The target was a DUF3047 domain-containing protein from Idiomarina, possibly just one domain of it.

Target sequence: MFARPLVCAFAIFYFPVAASAQTFFPSEIVNWHSRSFSGDSDYQYKKTPCGTPYLEASCKSGNASALFHEQEISISKETTLEWTWRLPEPATNNQDERSKIGDDFNARIYVVVKRGFLNLATRAINYVWTSKEPVGSSWENPFSDQAIMLSVADRGAPVQQWQTIHRYIKADFKRYHGIDVDTIDGIAVMVDCDNEHTPRAFHLRQIRIIP

Starting nanobody (both chains numbered sequentially, with no antibody scheme): QVQLVESGGGLVQPGGSLRLSCAASGSLASIEMIGWYRQAPGKQRELVAHITSSLKADYADSVKGRFTISRDNAKNTVYLQMNSLKPEDTAVYYCNEVRLRYYGGLTTLDLTGLSWGQGTQVTVSS

Predicted complex (target, then binder):
Amino acid sequence: MFARPLVCAFAIFYFPVAASAQTFFPSEIVNWHSRSFSGDSDYQYKKTPCGTPYLEASCKSGNASALFHEQEISISKETTLEWTWRLPEPATNNQDERSKIGDDFNARIYVVVKRGFLNLATRAINYVWTSKEPVGSSWENPFSDQAIMLSVADRGAPVQQWQTIHRYIKADFKRYHGIDVDTIDGIAVMVDCDNEHTPRAFHLRQIRIIP
Amino acid sequence: QVQLVESGGGLVQPGGSLRLSCAASGSLASIEMIGWYRQAPGKQRELVAHITSSLKADYADSVKGRFTISRDNAKNTVYLQMNSLKPEDTAVYYCNEVRLRYYGGLTTLDLTGLSWGQGTQVTVSS
């Protein structure tokens, strides 16, 4: 009697596609669409002496523009927005950062959720590096109440050193806008000089969306 | 400069109907997007319906299914058929161009430089 080979039955397993981290590198971010508020900020792809790529963002008197990426991205309560940035010079602001004239920041990342009829109920969170407002301060943007400003770094943070920020996007929209969101529709980076007219700069490595 | 004149408002009971008209003084076809706005006492003016030059219409949630916007470029007229009227629909109604401004990924109405007619009063009361 010859032993028959064992026949393995294949069970059909339904493997859901795992959501992977989405990473935006400086070489990609530098080519995002420009959105001008006043003239253009200067965005350049650079490397450190050790070869680490980064985005150099700077502006001079009167200029403000953002680099903006439009994409519908699914989020859950575990989804984090992560980025790494630094300031080459200390953040300064001679005006009230909550006012229109003081609404110039060395660095901001902002996230947009489109909502409503003609997108007229669109909401945004601006994660800002402040010079006066302490980390955790939040306020309505002085130009539009559809945007909330949130300080995630302040003058207590070391300059010229990389700082990594992690935010739970869904929790932030719930806390600051009172809405439950399952998607975001855009991410932007910005340096702005159009209100106080003083030079500003920051450096950015990558932005990650971690499921 | 195209001027827009509203008419057809009045007093109606809840559940009633009205048809508003918006007559343009010039070529309506030159205006890509036209809408009906309303302003209740003490409130800001809000857009409730719009229609494109290709006759594509959309509505605010508060009026969807009850209001119908239409556009007749040959007659230079825009209409708003309002059915199943509620007390909350009480307002002065205006027609005008719809201009959108995109600011930092936000979409807002750009009312800068728009000229407004006198509007037409709609009152829904028992």

All structures and binding effects here were computed; none were measured.

The first mutant, H50L/D58N/L100I/L106F, had a far worse predicted interface than the template (the best design so far, here the starting one). In the template, H50 and D58 of CDR2 lay against target F117, H50 and CDR3's L100 against target L118, and L106 against target T122 and Q146. The mutant could not be placed reliably, so no single mutation could be blamed.

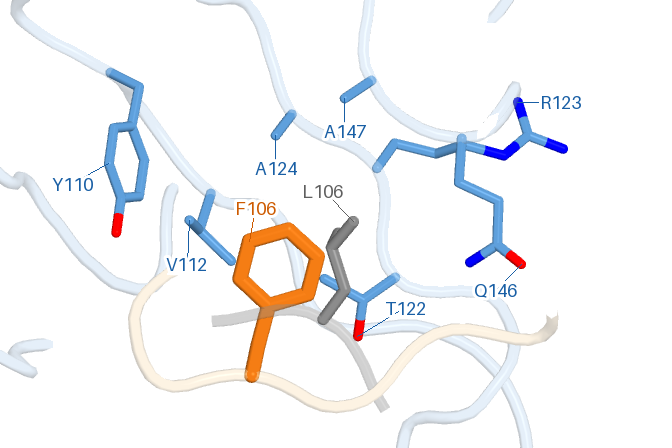
L106F near target T122, A124 and Q146, with the old side chain in gray, the new one in orange and target residues in blue. Here and below, any dashes link polar atoms that lie close in one sampled model; the text follows the consensus of the predictions, so the two can differ.

With H50L/D58F/G105S/T107M, the nanobody was predicted to bind much more loosely. Besides the same two CDR2 positions, this changed G105, which had grazed target F68, V112 and T122, and T107, which had rested on target N119. Again no dependable complex emerged.

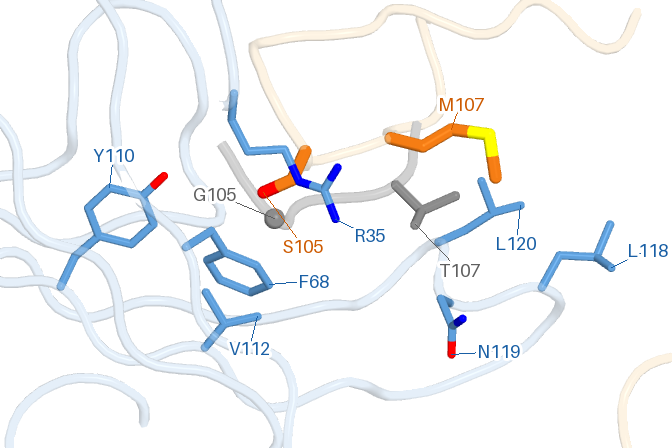
T107M and G105S with target F68, V112, L118 and N119.

Given Y59R/V98D/G104L/L109K, the complex was expected to be far less stable. Binder Y59, V98 and G104 had only brushed the target, while L109 had packed against target L120. Putting three charges beside greasy residues may have been costly, but the binding geometry was too uncertain to tell.

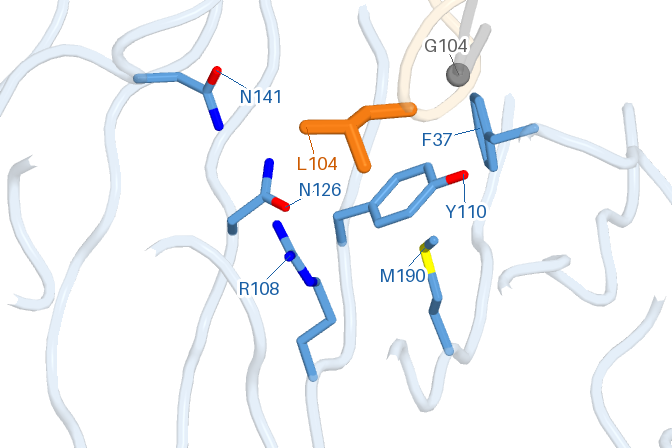
G104L among target F37, R108, Y110 and M190.

G105N/L106T greatly weakened predicted binding. It put a polar amide where the glycine had faced target F68 and V112, and shortened the leucine lying on target T122 and Q146. There was no trustworthy model of the new contacts.

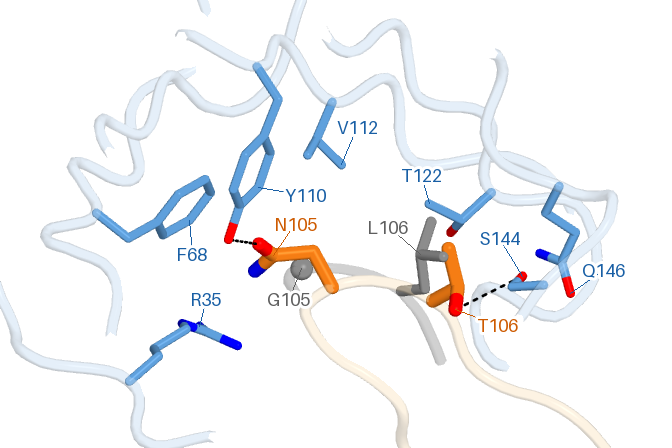
L106T and G105N with target F68, V112, T122 and Q146.

The predicted interface of G104W/L106T was about as good as the template's. Where G104 had made little contact, tryptophan packed against target F37, R108, N141, F143 and M190, and hydrogen-bonded to N141 and, through its backbone, N126. T106 traded target T122 for A147 and a hydrogen bond to S144, while binder Y103 lost target F37. Evidently position 104 had room for a large side chain, but without a net gain the template stayed.

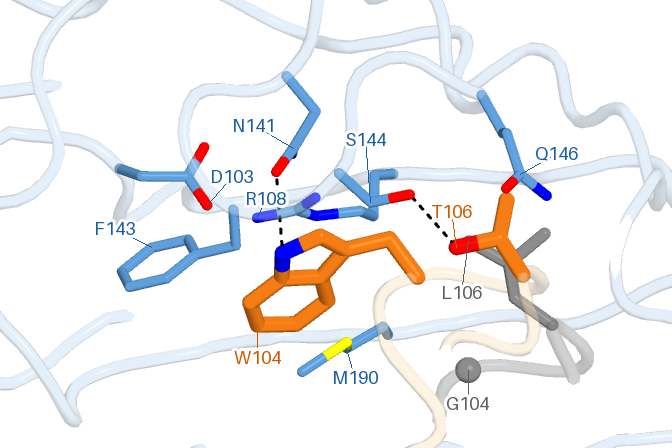
G104W and L106T with target R108, N141, F143, S144 and M190.

Once it carried G105Y/L109F, the nanobody was predicted to bind more loosely. Y105 went well beyond the glycine's light contacts, lying against target F37, Y110, V112 and A124 and hydrogen-bonding to N126. F109 sat on target L120 as the leucine had. These contacts did not explain the loss, and the mutant was dropped.

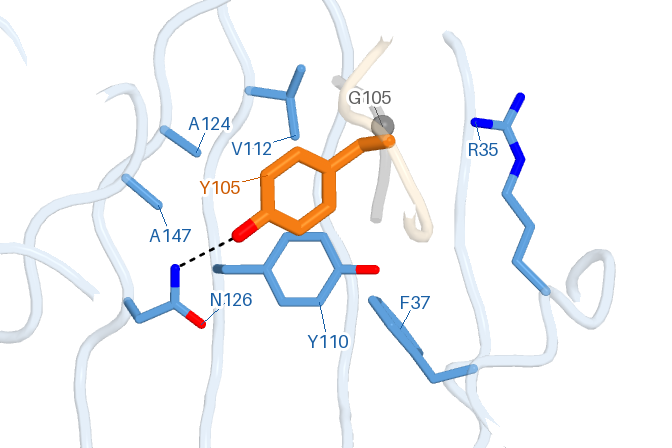
G105Y with target F37, Y110, V112, A124 and N126.

With Y59A/Y102E, the modelled complex was more stable. Position 59 in CDR2 only skimmed target F117 before and after, and position 102 in CDR3 had no consistent partner either way. The contacts therefore gave no reason for the gain, though loop shape or overall charge may have mattered. This became the template.

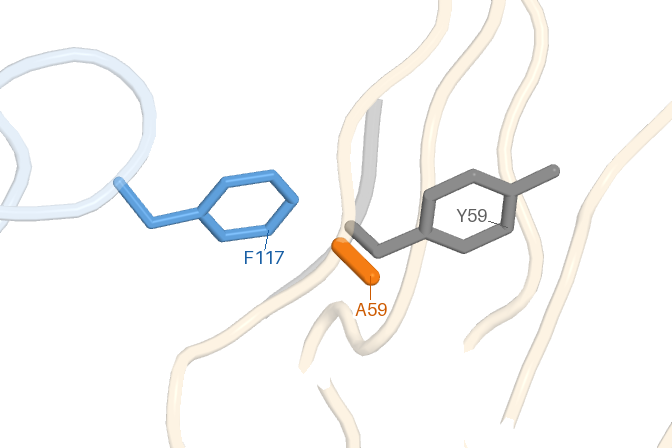
Y59A beside target F117.

D58Y/Y103L/G104L/T108W sharply weakened predicted binding. In the new template, D58 met target F117, Y103 met target F37, the G104 backbone hydrogen-bonded to target Y110, and T108 just reached target L120 and Q146. The mutant had no convincing bound arrangement, leaving the cause open.

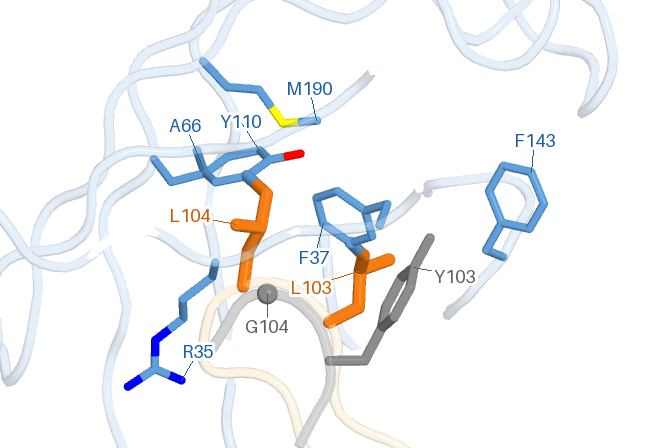
G104L and Y103L with target F37, Y110, F143 and M190.

The interface of A59L/L109I was predicted to be worse than the template's. L59 hardly reached target F117, just like the alanine, and I109 kept the leucine's contact with target L120. Extra bulk at 59 or branching near the backbone at 109 might have cost something, but the contacts showed no difference.

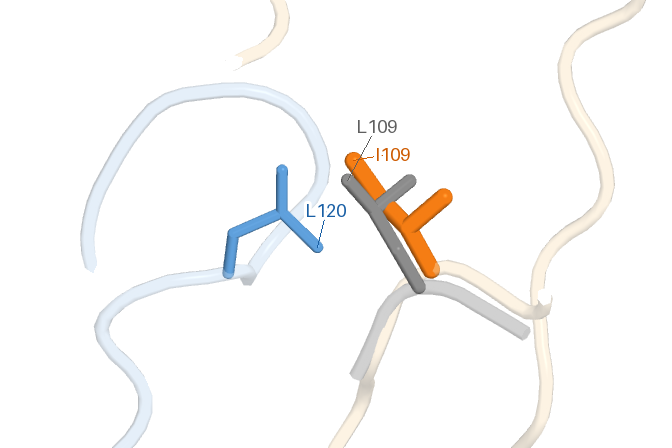
L109I beside target L120.

With L100F/G105P/T107H/L109V, the nanobody was expected to bind far more loosely. F100 added target L120 to its L118 contact, and P105 packed against target F68, Y110 and V112. H107 kept target N119 and hydrogen-bonded to the L118 backbone, while V109 stayed on L120. Since contacts were gained, the trouble may have lain in the loop itself, perhaps in swapping a flexible glycine for proline.

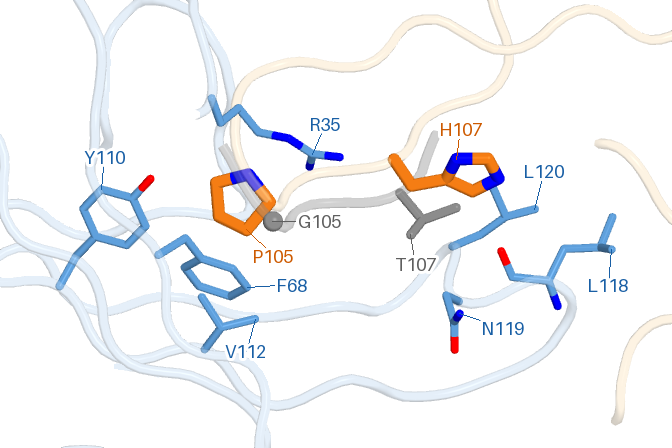
T107H and G105P with target F68, Y110, V112, L118 and N119.

On acquiring G104R/G105Y/T107P/T108Y, the nanobody formed a more stable predicted complex. In place of the glycine's backbone bond to target Y110, R104 lay along target F37 and made salt bridges with D192 and D194, despite the positive R108 nearby. Y105, unlike the glycine, packed against target R35, F37, A66, F68 and Y110. P107 added target T122 to its N119 contact, and Y108 stayed peripheral. Binder L106 gained target A147, while L100 lost target L118 and Y103 lost target F37.

Arginine plausibly suited this site because its long stalk can cover an aromatic ring while its tip reaches the acids. Y105 had also appeared in a losing mutant, though, and no mutation here was tested alone. All four went into the template.

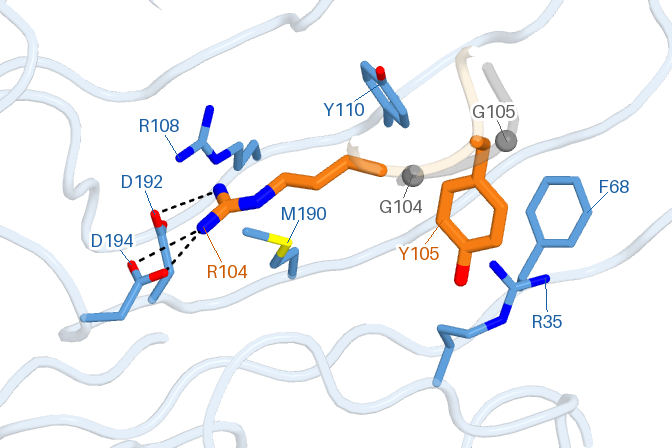
G104R and G105Y with target R35, F68, R108, Y110, D192 and D194.

L100D/Y103H strongly weakened predicted binding. L100 had been resting on target L120, whereas D100 only grazed L118. H103 kept the tyrosine's contact with target F143, using a smaller, more polar ring. Losing hydrophobic cover at either position could have contributed.

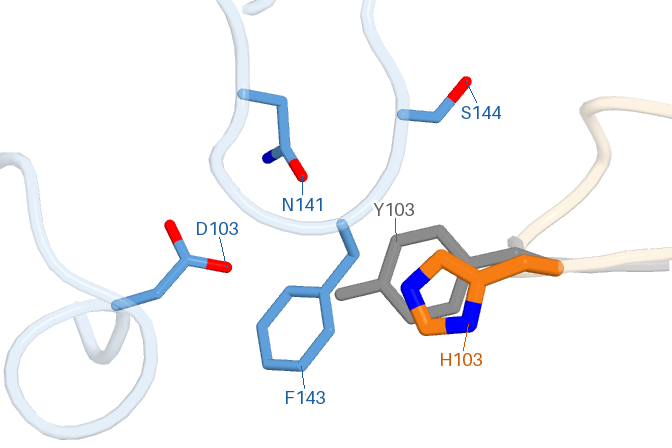
Y103H with target D103, N141, F143 and S144.

H50L/L100R gave a far worse predicted interface than the template. L50 touched target F117 and L118 as the histidine had. R100 left target L120 for L118, packing against it and hydrogen-bonding to its backbone. A charge among these leucines may have been unfavorable, although H50L had also appeared only in losing mutants.

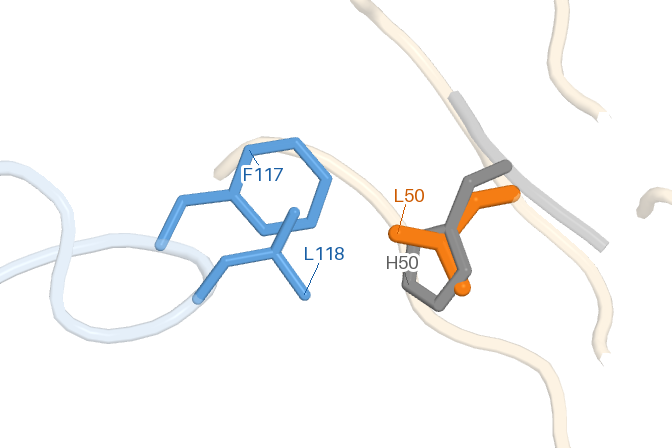
H50L beside target F117 and L118.

With A59Y/R104Y, the nanobody was predicted to bind more loosely. The restored Y59 still scarcely touched target F117. Y104 kept target F37 and added M190 but could not replace the salt bridges to D192 and D194, and binder Y105 lost target A66. The missing charge pairing was a likely cause, though the mutant also undid half of an earlier improvement.

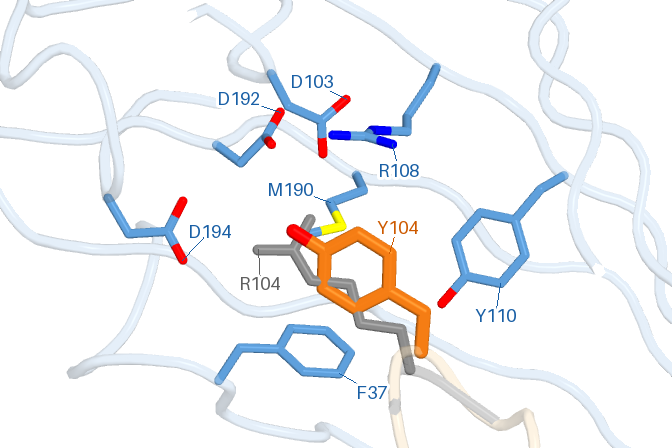
R104Y with target F37, R108, M190, D192 and D194.

Given A59L/L100R/P107F/Y108H, the complex was expected to be much less stable. R100 kept target L120 and added packing and a backbone hydrogen bond at L118, which binder M33 now touched too. F107 kept target N119 and had a backbone hydrogen bond to Q146, but lacked the proline's contact with T122. Positions 59 and 108 remained marginal. The charge at 100 or the loss of proline's rigidity may have outweighed the additions.

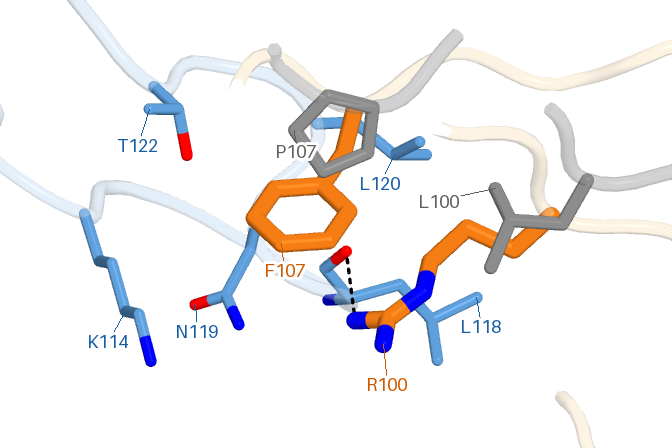
P107F and L100R with target L118, N119, L120 and T122.

H50D/L109N improved predicted binding. The shorter D50 largely drew back from target F117 and L118, N109 stayed against target L120, and binder L100 regained target L118. Making room at 50 may have let L100 settle there, but the contacts did not show why two more polar residues helped beside a greasy loop. Both joined the template.

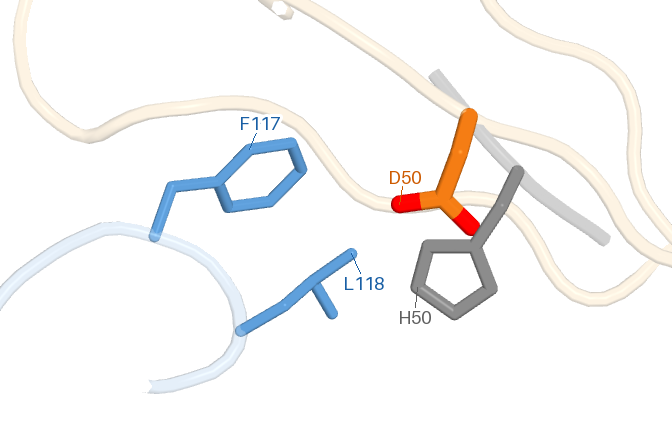
H50D beside target F117 and L118.

A59Y/R104Y, tried on this template, had a far worse predicted interface. Y59 again added no real contact. Y104 held only target F37, without the arginine's salt bridges to D192 and D194, and binder Y105 again lost target A66. The repeat supported keeping A59 and R104 without separating their effects.

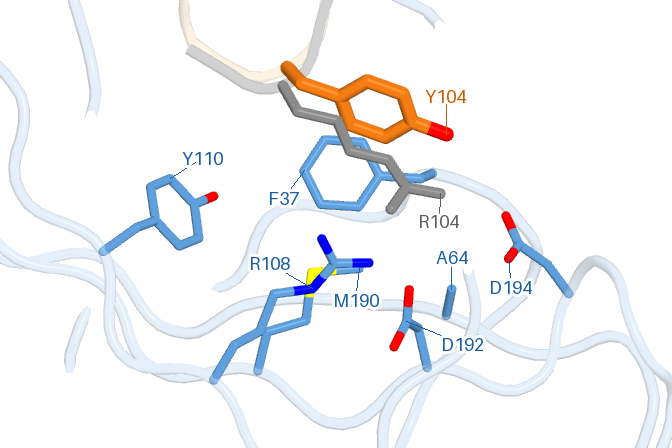
R104Y with target F37, A64, R108, D192 and D194.

With R104Y/Y105F/L106F/N109L, the nanobody was predicted to bind far more loosely. Y104 kept target F37 and made a backbone hydrogen bond to R35, but the salt bridges were gone. F105 traded target A66 for Y110, V112 and A188, F106 added target R123 and A124, and L109 stayed on target L120. Binder M33 and D50 picked up target L118 and F117 respectively, while P107 lost target T122 and its backbone bond to Q146. Broader packing apparently could not make up for the lost polar interactions.

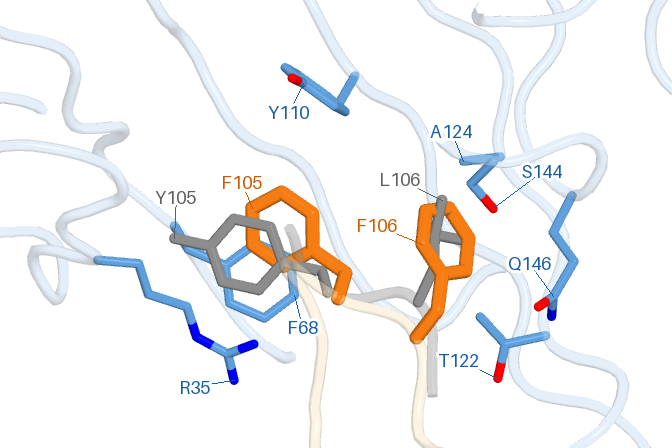
Y105F and L106F with target R35, F68, Y110, T122, A124 and Q146.

The best design overall carried H50D, Y59A, Y102E, G104R, G105Y, T107P, T108Y and L109N. It was predicted to bind far better than the starting nanobody, with a confidently modelled interface.

Final sequence: QVQLVESGGGLVQPGGSLRLSCAASGSLASIEMIGWYRQAPGKQRELVADITSSLKADAADSVKGRFTISRDNAKNTVYLQMNSLKPEDTAVYYCNEVRLREYRYLPYNDLTGLSWGQGTQVTVSS

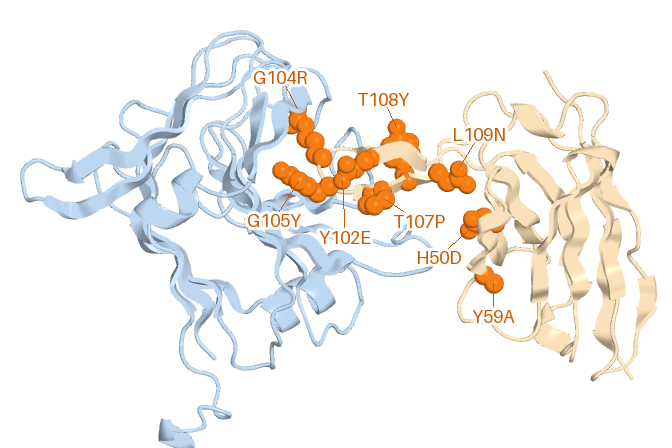
The final complex, with the target in pale blue, the binder in pale orange and side chains that differ from the start as orange spheres.

For this target, the predictions favored a CDR3 that combined charge pairing with aromatic packing. That meant arginine at 104, lying on target F37 and reaching D192 and D194, and tyrosine at 105 against target R35, F37, A66 and F68. Around them, binder E102 formed a salt bridge with target R35 in the final model, Y103 met target F143, L106 covered target T122, Q146 and A147, and P107 sat on target N119 and T122 with a backbone bond to Q146.

The target's F117–L120 loop provided the other anchor. Binder L47, D58 and A60 lay against F117, L100 against L118 and N109 against L120. Here the predictions favored leucine at 100, small alanine at 59, and short polar residues at 50 and 109.

They disfavored mutants that replaced L100, D58 or Y103, put leucine at 50, enlarged A59, or swapped R104 for tyrosine. Because mutations always came in groups, these preferences belong to combinations more firmly than to single residues. Extra contact alone was a poor guide, since several mutants touched more of the target and were still predicted to bind worse.